The target is the Colicin D immunity protein domain-containing protein from Mycobacteriales.

Target sequence: MTHQNNAEPQGLTLYEDILRRFISGEIDAPTFESEYLTTFKSEKTRFGPPVFDLLDALFADVDDYVADAQLRAEAGGLDDEQLRQRASATYRRLFTER

Starting minibinder: NKLKELIIAHLIIVIHKLSIFPNPAAEEVKEILEKYKEANMEELKELVKELIEILKQSSKFISERIFKKAEKLLEKAKEELQ

Here is the predicted structure of the unmutated complex.
Amino acid sequence: MTHQNNAEPQGLTLYEDILRRFISGEIDAPTFESEYLTTFKSEKTRFGPPVFDLLDALFADVDDYVADAQLRAEAGGLDDEQLRQRASATYRRLFTER
Amino acid sequence: NKLKELIIAHLIIVIHKLSIFPNPAAEEVKEILEKYKEANMEELKELVKELIEILKQSSKFISERIFKKAEKLLEKAKEELQ
Repeated sequence: MTHQNNAEPQGLTLYEDILRRFISGEIDAPTFESEYLTTFKSEKTRFGPPVFDLLDALFADVDDYVADAQLRAEAGGLDDEQLRQRASATYRRLFTER
Repeated sequence: NKLKELIIAHLIIVIHKLSIFPNPAAEEVKEILEKYKEANMEELKELVKELIEILKQSSKFISERIFKKAEKLLEKAKEELQ
């Protein structure tokens, strides 16, 4: 059994799972939007600045995501694949490029 | 009216983001959006003021980016309705 990441990473384990499922295509972008925003907005763990900054930057990207193409054309925002690219970059920086 | 359509699009996005958490502000914005679609000039002035206040109360439930975009459009509408 692998060690739990540490006293803070119960929240990080959730983010890793959400990100992996979205990057792999297991969940779609609207599902990822809901899961990520729910997880981030209810987060009680106080991450250190390097981790928090990455999660907060992705939070801003998820908030900028607009699923409906007509609304996006009028209001701006990220589409599904732009969001996936942002999620992939965040995953790499949190979990592979340390 | 392009400004009105832009405001409606942003409000739909705001309602969606607010609705991710159970939130009475989402219902308030939705109700005003319905009135806004059919409003005459005098009604629009009052609805814009009301929307600005509700968005200020909702700011903790949506990102600063979404709030600032919506606020800026509503302030522009308030000026143009003068």

Nothing here is measured: all structures and binding outcomes are computed predictions.

## Variant 1

In the starting binder, E5 sits near the target's like-charged E74, F21 rests on target T38 and K41, and I66 meets target D63. Is the variant with E5->R, F21->P and I66->T predicted to bind worse?

No, far better, and it becomes the incumbent, the design to build on. R5 forms a salt bridge with E74, P21 keeps the K41 contact, and T66 hydrogen-bonds to D63. Reversing a repulsion and giving an acid a polar partner probably both help, though the mutations' contributions cannot be separated.

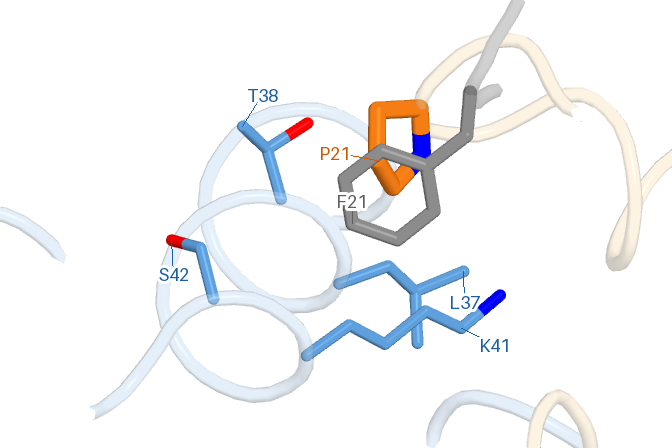
F21->P beside target L37, T38, K41 and S42, with the old side chain gray, the new one orange and target residues blue. Each close-up shows one of several predicted models, with close polar atoms joined by dashes; the discussion ignores those that don't recur across predictions.

## Variant 2

Binder L6 grazes target E74 and A75, while H10 leans on A75. Would L6->Q with H10->F tighten or loosen the modelled grip?

Tighten it, and both are kept. Q6 and F10 make only glancing contact, but binder R5, A9 and F61 gain packing against target E74, L71 and K41, respectively. The pair may help the binder settle more snugly.

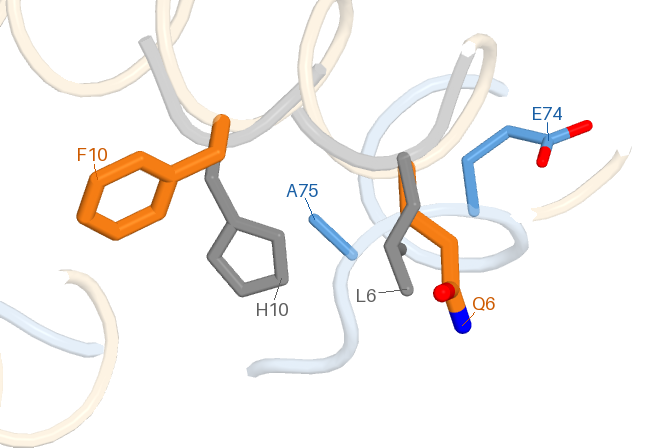
L6->Q and H10->F near target E74 and A75.

## Variant 3

Binder K17 forms a salt bridge with target E33, hydrogen-bonds to the backbone of target V62 and Y65, and touches D63. Binder I20 lies on target E33, S34 and L37. With K17->A and I20->V, is predicted binding tighter than the incumbent's?

No, far less tight. Both positions keep their backbone hydrogen bonds to target K41, but the lysine's side-chain interactions vanish and V20 misses E33. Losing that polar network is the likelier cause, although valine may contribute.

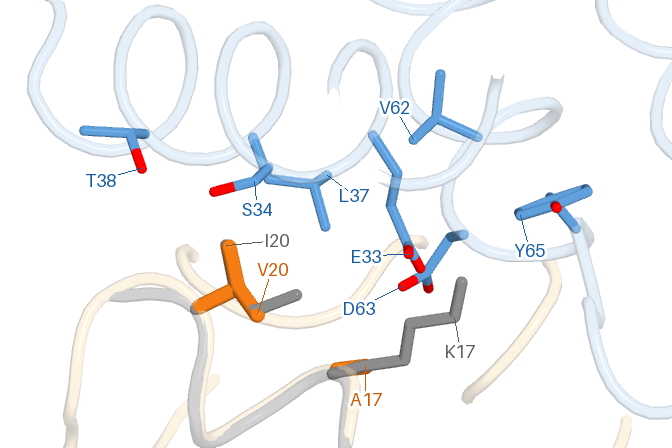
K17->A and I20->V among target E33, S34, L37, V62, D63 and Y65.

## Variant 4

Binder P21 and F61 contact target K41, while S63 nestles against target F59, A60 and D63, hydrogen-bonding to the last. What verdict describes the computed effect on binding of P21->V, F61->W and S63->M?

Decline, and a large one. V21 adds contact with target L37, but W61 leaves K41, M63 merely brushes D63, and binder K17 and I20 lose their backbone bonds to K41. The added bulk may displace the binder, with no single mutation clearly responsible.

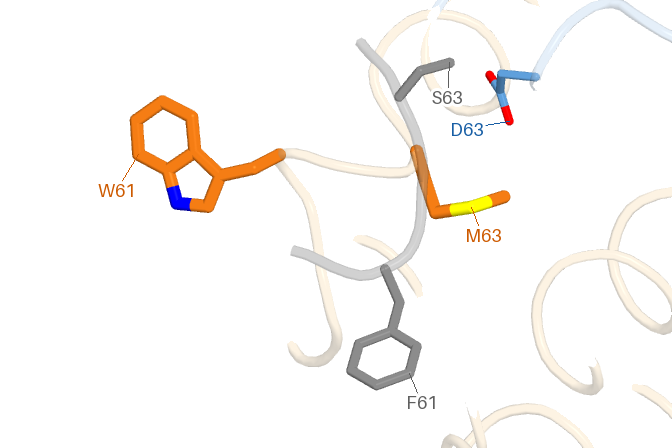
F61->W and S63->M near target D63, with the old binder laid onto the new pose.

## Variant 5

Binder I62, in a loop, only skims target F59 and D63. Is predicted binding better after I62->S, or not?

Not better; essentially unchanged, so the incumbent stays. Serine skims the same residues, and binder K60 replaces F61 against target K41. The isoleucine apparently contributes little.

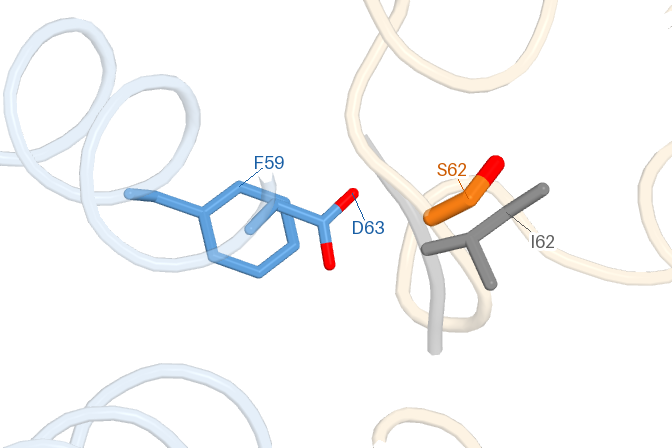
I62->S beside target F59 and D63.

## Variant 6

A9, in the binder's first helix, fits against target L71 and E74. Is the A9->V variant expected to bind worse?

Yes, worse, so alanine stays. Valine touches the same residues, but binder I12 loses contact with L71. The branched side chain probably props the helix away from the target.

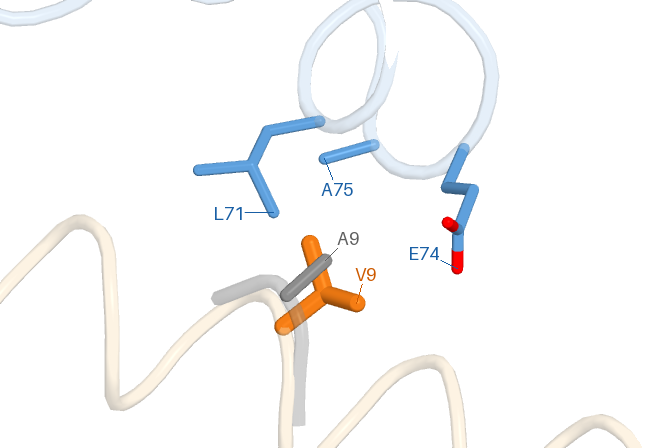
A9->V against target L71, E74 and A75.

## Variant 7

Binder R5 pairs with target E74, and H16 hydrogen-bonds to target E33. Would R5->K with H16->K tighten or loosen the predicted grip?

Neither, likely, and the incumbent stands. K5 touches E74 without a salt bridge, while K16 forms one with E33. The loss and gain may cancel, or both may be minor.

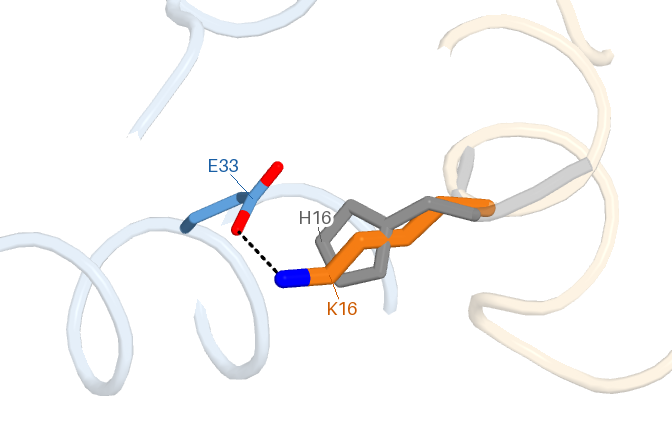
H16->K beside target E33.

## Variant 8

F61, in the binder's third helix, meets target K41 through packing and a backbone hydrogen bond. Is the F61->I variant modelled to bind more tightly than the incumbent?

No, about as tightly, so it is set aside. Isoleucine keeps the hydrogen bond but loses the packing, suggesting that the aromatic ring is dispensable.

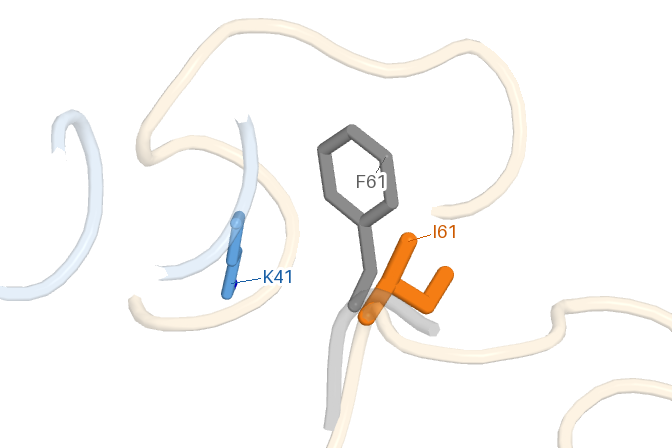
F61->I beside target K41.

## Variant 9

Y36, in the binder's second helix, has no consistent contact with the target. What is the predicted consequence of Y36->A for binding?

Improvement, making this the new incumbent. Alanine has no consistent contact either, so the interface does not explain the gain. Removing the ring might change how the binder's own helices fit together.

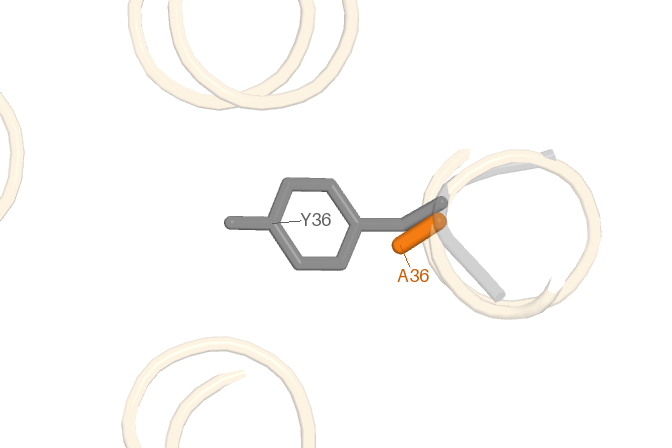
Y36->A, with no target residue close enough to draw.

## Variant 10

Binder I13 sits on target V66 and L71, while binder S58 and E64 lack lasting target contacts. Is computed binding better after I13->V, S58->N and E64->K, or not?

Not better; much the same, and none is kept. V13 retains both partners, and binder A9 gains contact with target A75. A slightly smaller hydrophobic residue seems sufficient for this nonpolar patch.

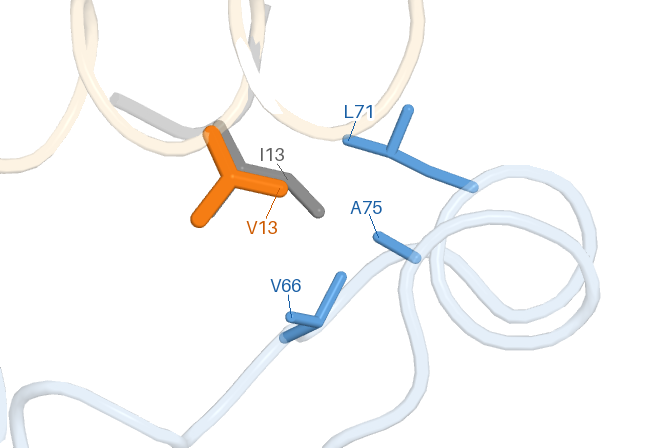
I13->V near target V66, L71 and A75.

## Variant 11

Binder F61 lies against the positively charged target K41. Is the F61->R variant predicted to bind worse?

No, about equally, and F61 stays. Arginine brings a like charge near K41 but preserves the backbone hydrogen bond. Water may screen the repulsion between these flexible side chains.

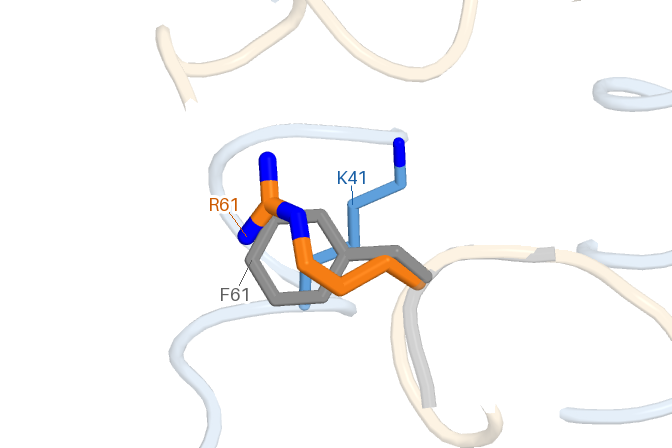
F61->R beside target K41.

## Variant 12

Binder F61 contacts target K41, and I62 brushes target F59 and D63. Would F61->E with I62->F tighten or loosen the modelled hold?

Probably neither, so the incumbent remains. E61 trades the backbone bond for a salt bridge with K41, F62 stays peripheral, and binder S63 loses its packing on target F59. The new charge pair may only offset what is lost.

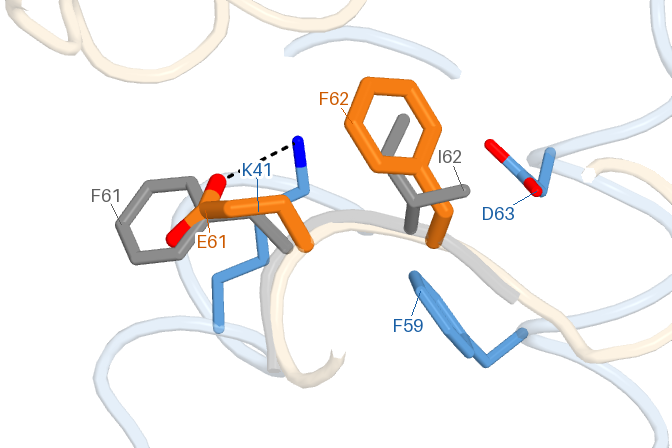
F61->E and I62->F near target K41, F59 and D63.

## Variant 13

Binder A9 abuts target L71 and E74, and S63 hydrogen-bonds to target D63 through side chain and backbone. Is the variant with A9->K and S63->M expected to bind more tightly than the incumbent?

No, much less tightly. K9 keeps its neighbours, but M63 loses the hydrogen bonds and scarcely reaches target F59 and D63. Both variants containing S63->M fare badly, which points to the lost serine. However, even valine is unfavorable at position 9, so lysine may share the blame.

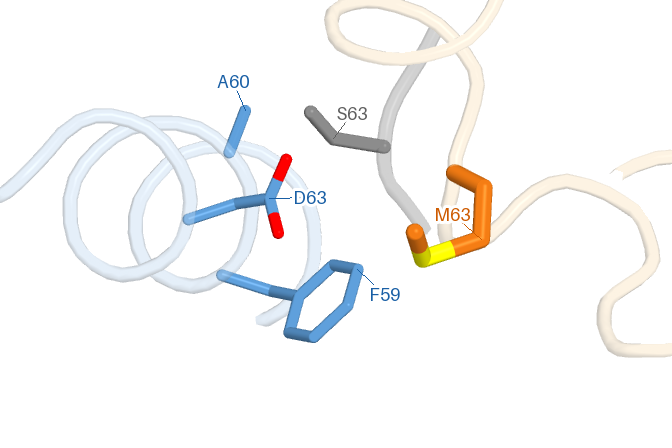
S63->M beside target F59, A60 and D63.

## Variant 14

Binder I12 rests on target L71, while I62 grazes target F59 and D63. Which word sums up the predicted binding effect of I12->M with I62->L?

None, and neither is adopted. The new residues make the same contacts as the old, suggesting that neither site demands a precise shape.

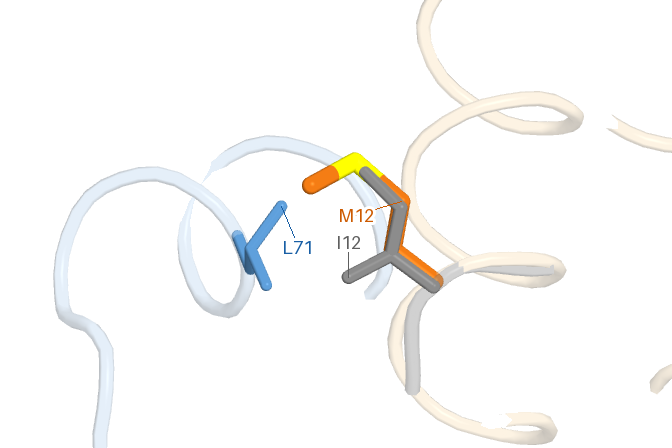
I12->M against target L71.

## Variant 15

Binder Q6 lightly touches target E74 and A75, and H16 leans on and hydrogen-bonds to target E33. Is modelled binding better after Q6->M and H16->N, or not?

Not better; about level, leaving the incumbent in place. M6 remains marginal and N16 lets go of E33. The histidine's bond appears expendable, perhaps because binder K17 already engages that acid.

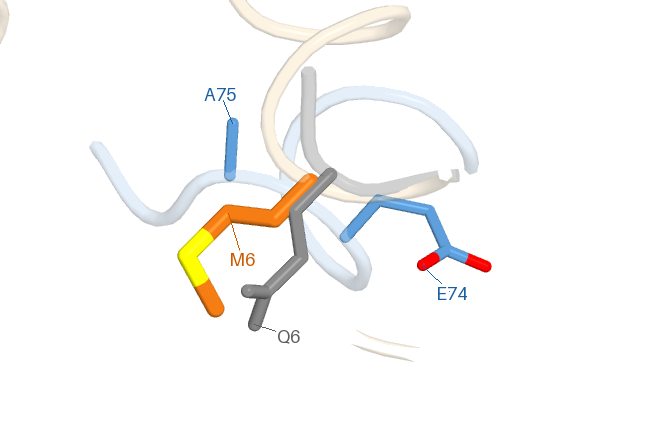
Q6->M near target E74 and A75.

## Variant 16

Binder I20, in a loop, covers target E33, S34 and L37, and its backbone bonds to target K41. Is the I20->L variant predicted to bind worse?

No, about equally, so I20 stays. Leucine preserves these contacts, and binder P21 gains one with target T38. Similar size and hydrophobicity probably make the two interchangeable here.

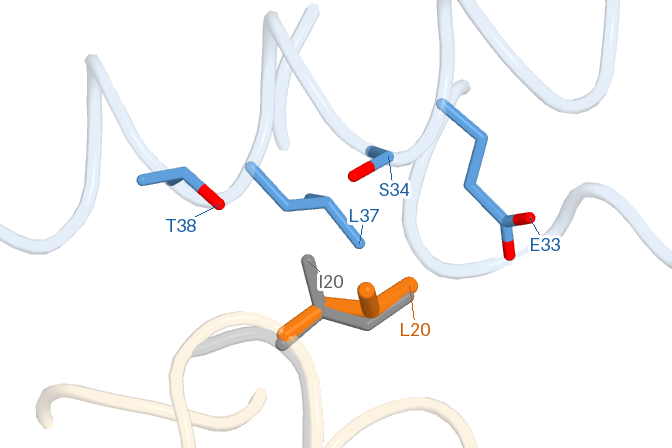
I20->L against target E33, S34, L37 and T38.

## What the predictions favor

Variant 9 is the best overall, with a confidently modelled interface and far better predicted binding than the start. It carries E5->R, L6->Q, H10->F, F21->P, Y36->A and I66->T.

Final sequence: NKLKRQIIAFLIIVIHKLSIPPNPAAEEVKEILEKAKEANMEELKELVKELIEILKQSSKFISERTFKKAEKLLEKAKEELQ

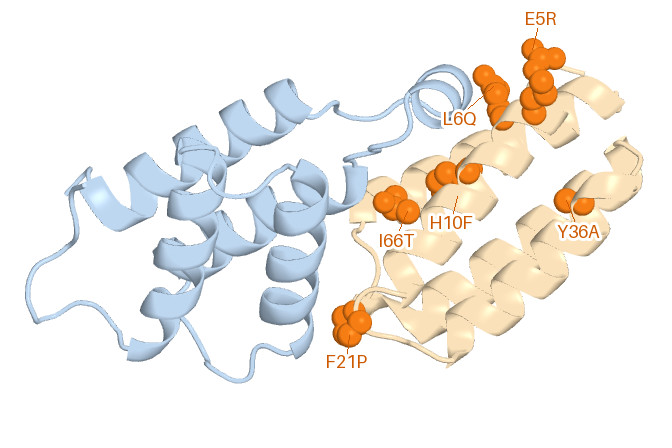
The final complex, with the target pale blue, the binder pale orange and side chains that differ from the start as orange spheres.

The predictions favor a binder that meets this target's acids with positive charges and hydroxyl groups. Binder K17 pairs with target E33 and reaches the target backbone, while binder S63 and T66 hydrogen-bond to target D63. Further salt bridges join binder R5 to target E74, R65 to target D61 and D64, and K69 to target D64.

For packing, they favor a small residue at binder position 9, medium hydrophobic residues at 12 and 13 over the target's V66 and L71 patch, and isoleucine or leucine at 20 against target L37. Binder positions 16, 61 and 62 tolerate varied chemistry.

They disfavor bulk at binder position 9 and, judging from combined mutations, an acid at 5, loss of the lysine at 17, and a large nonpolar residue in place of S63.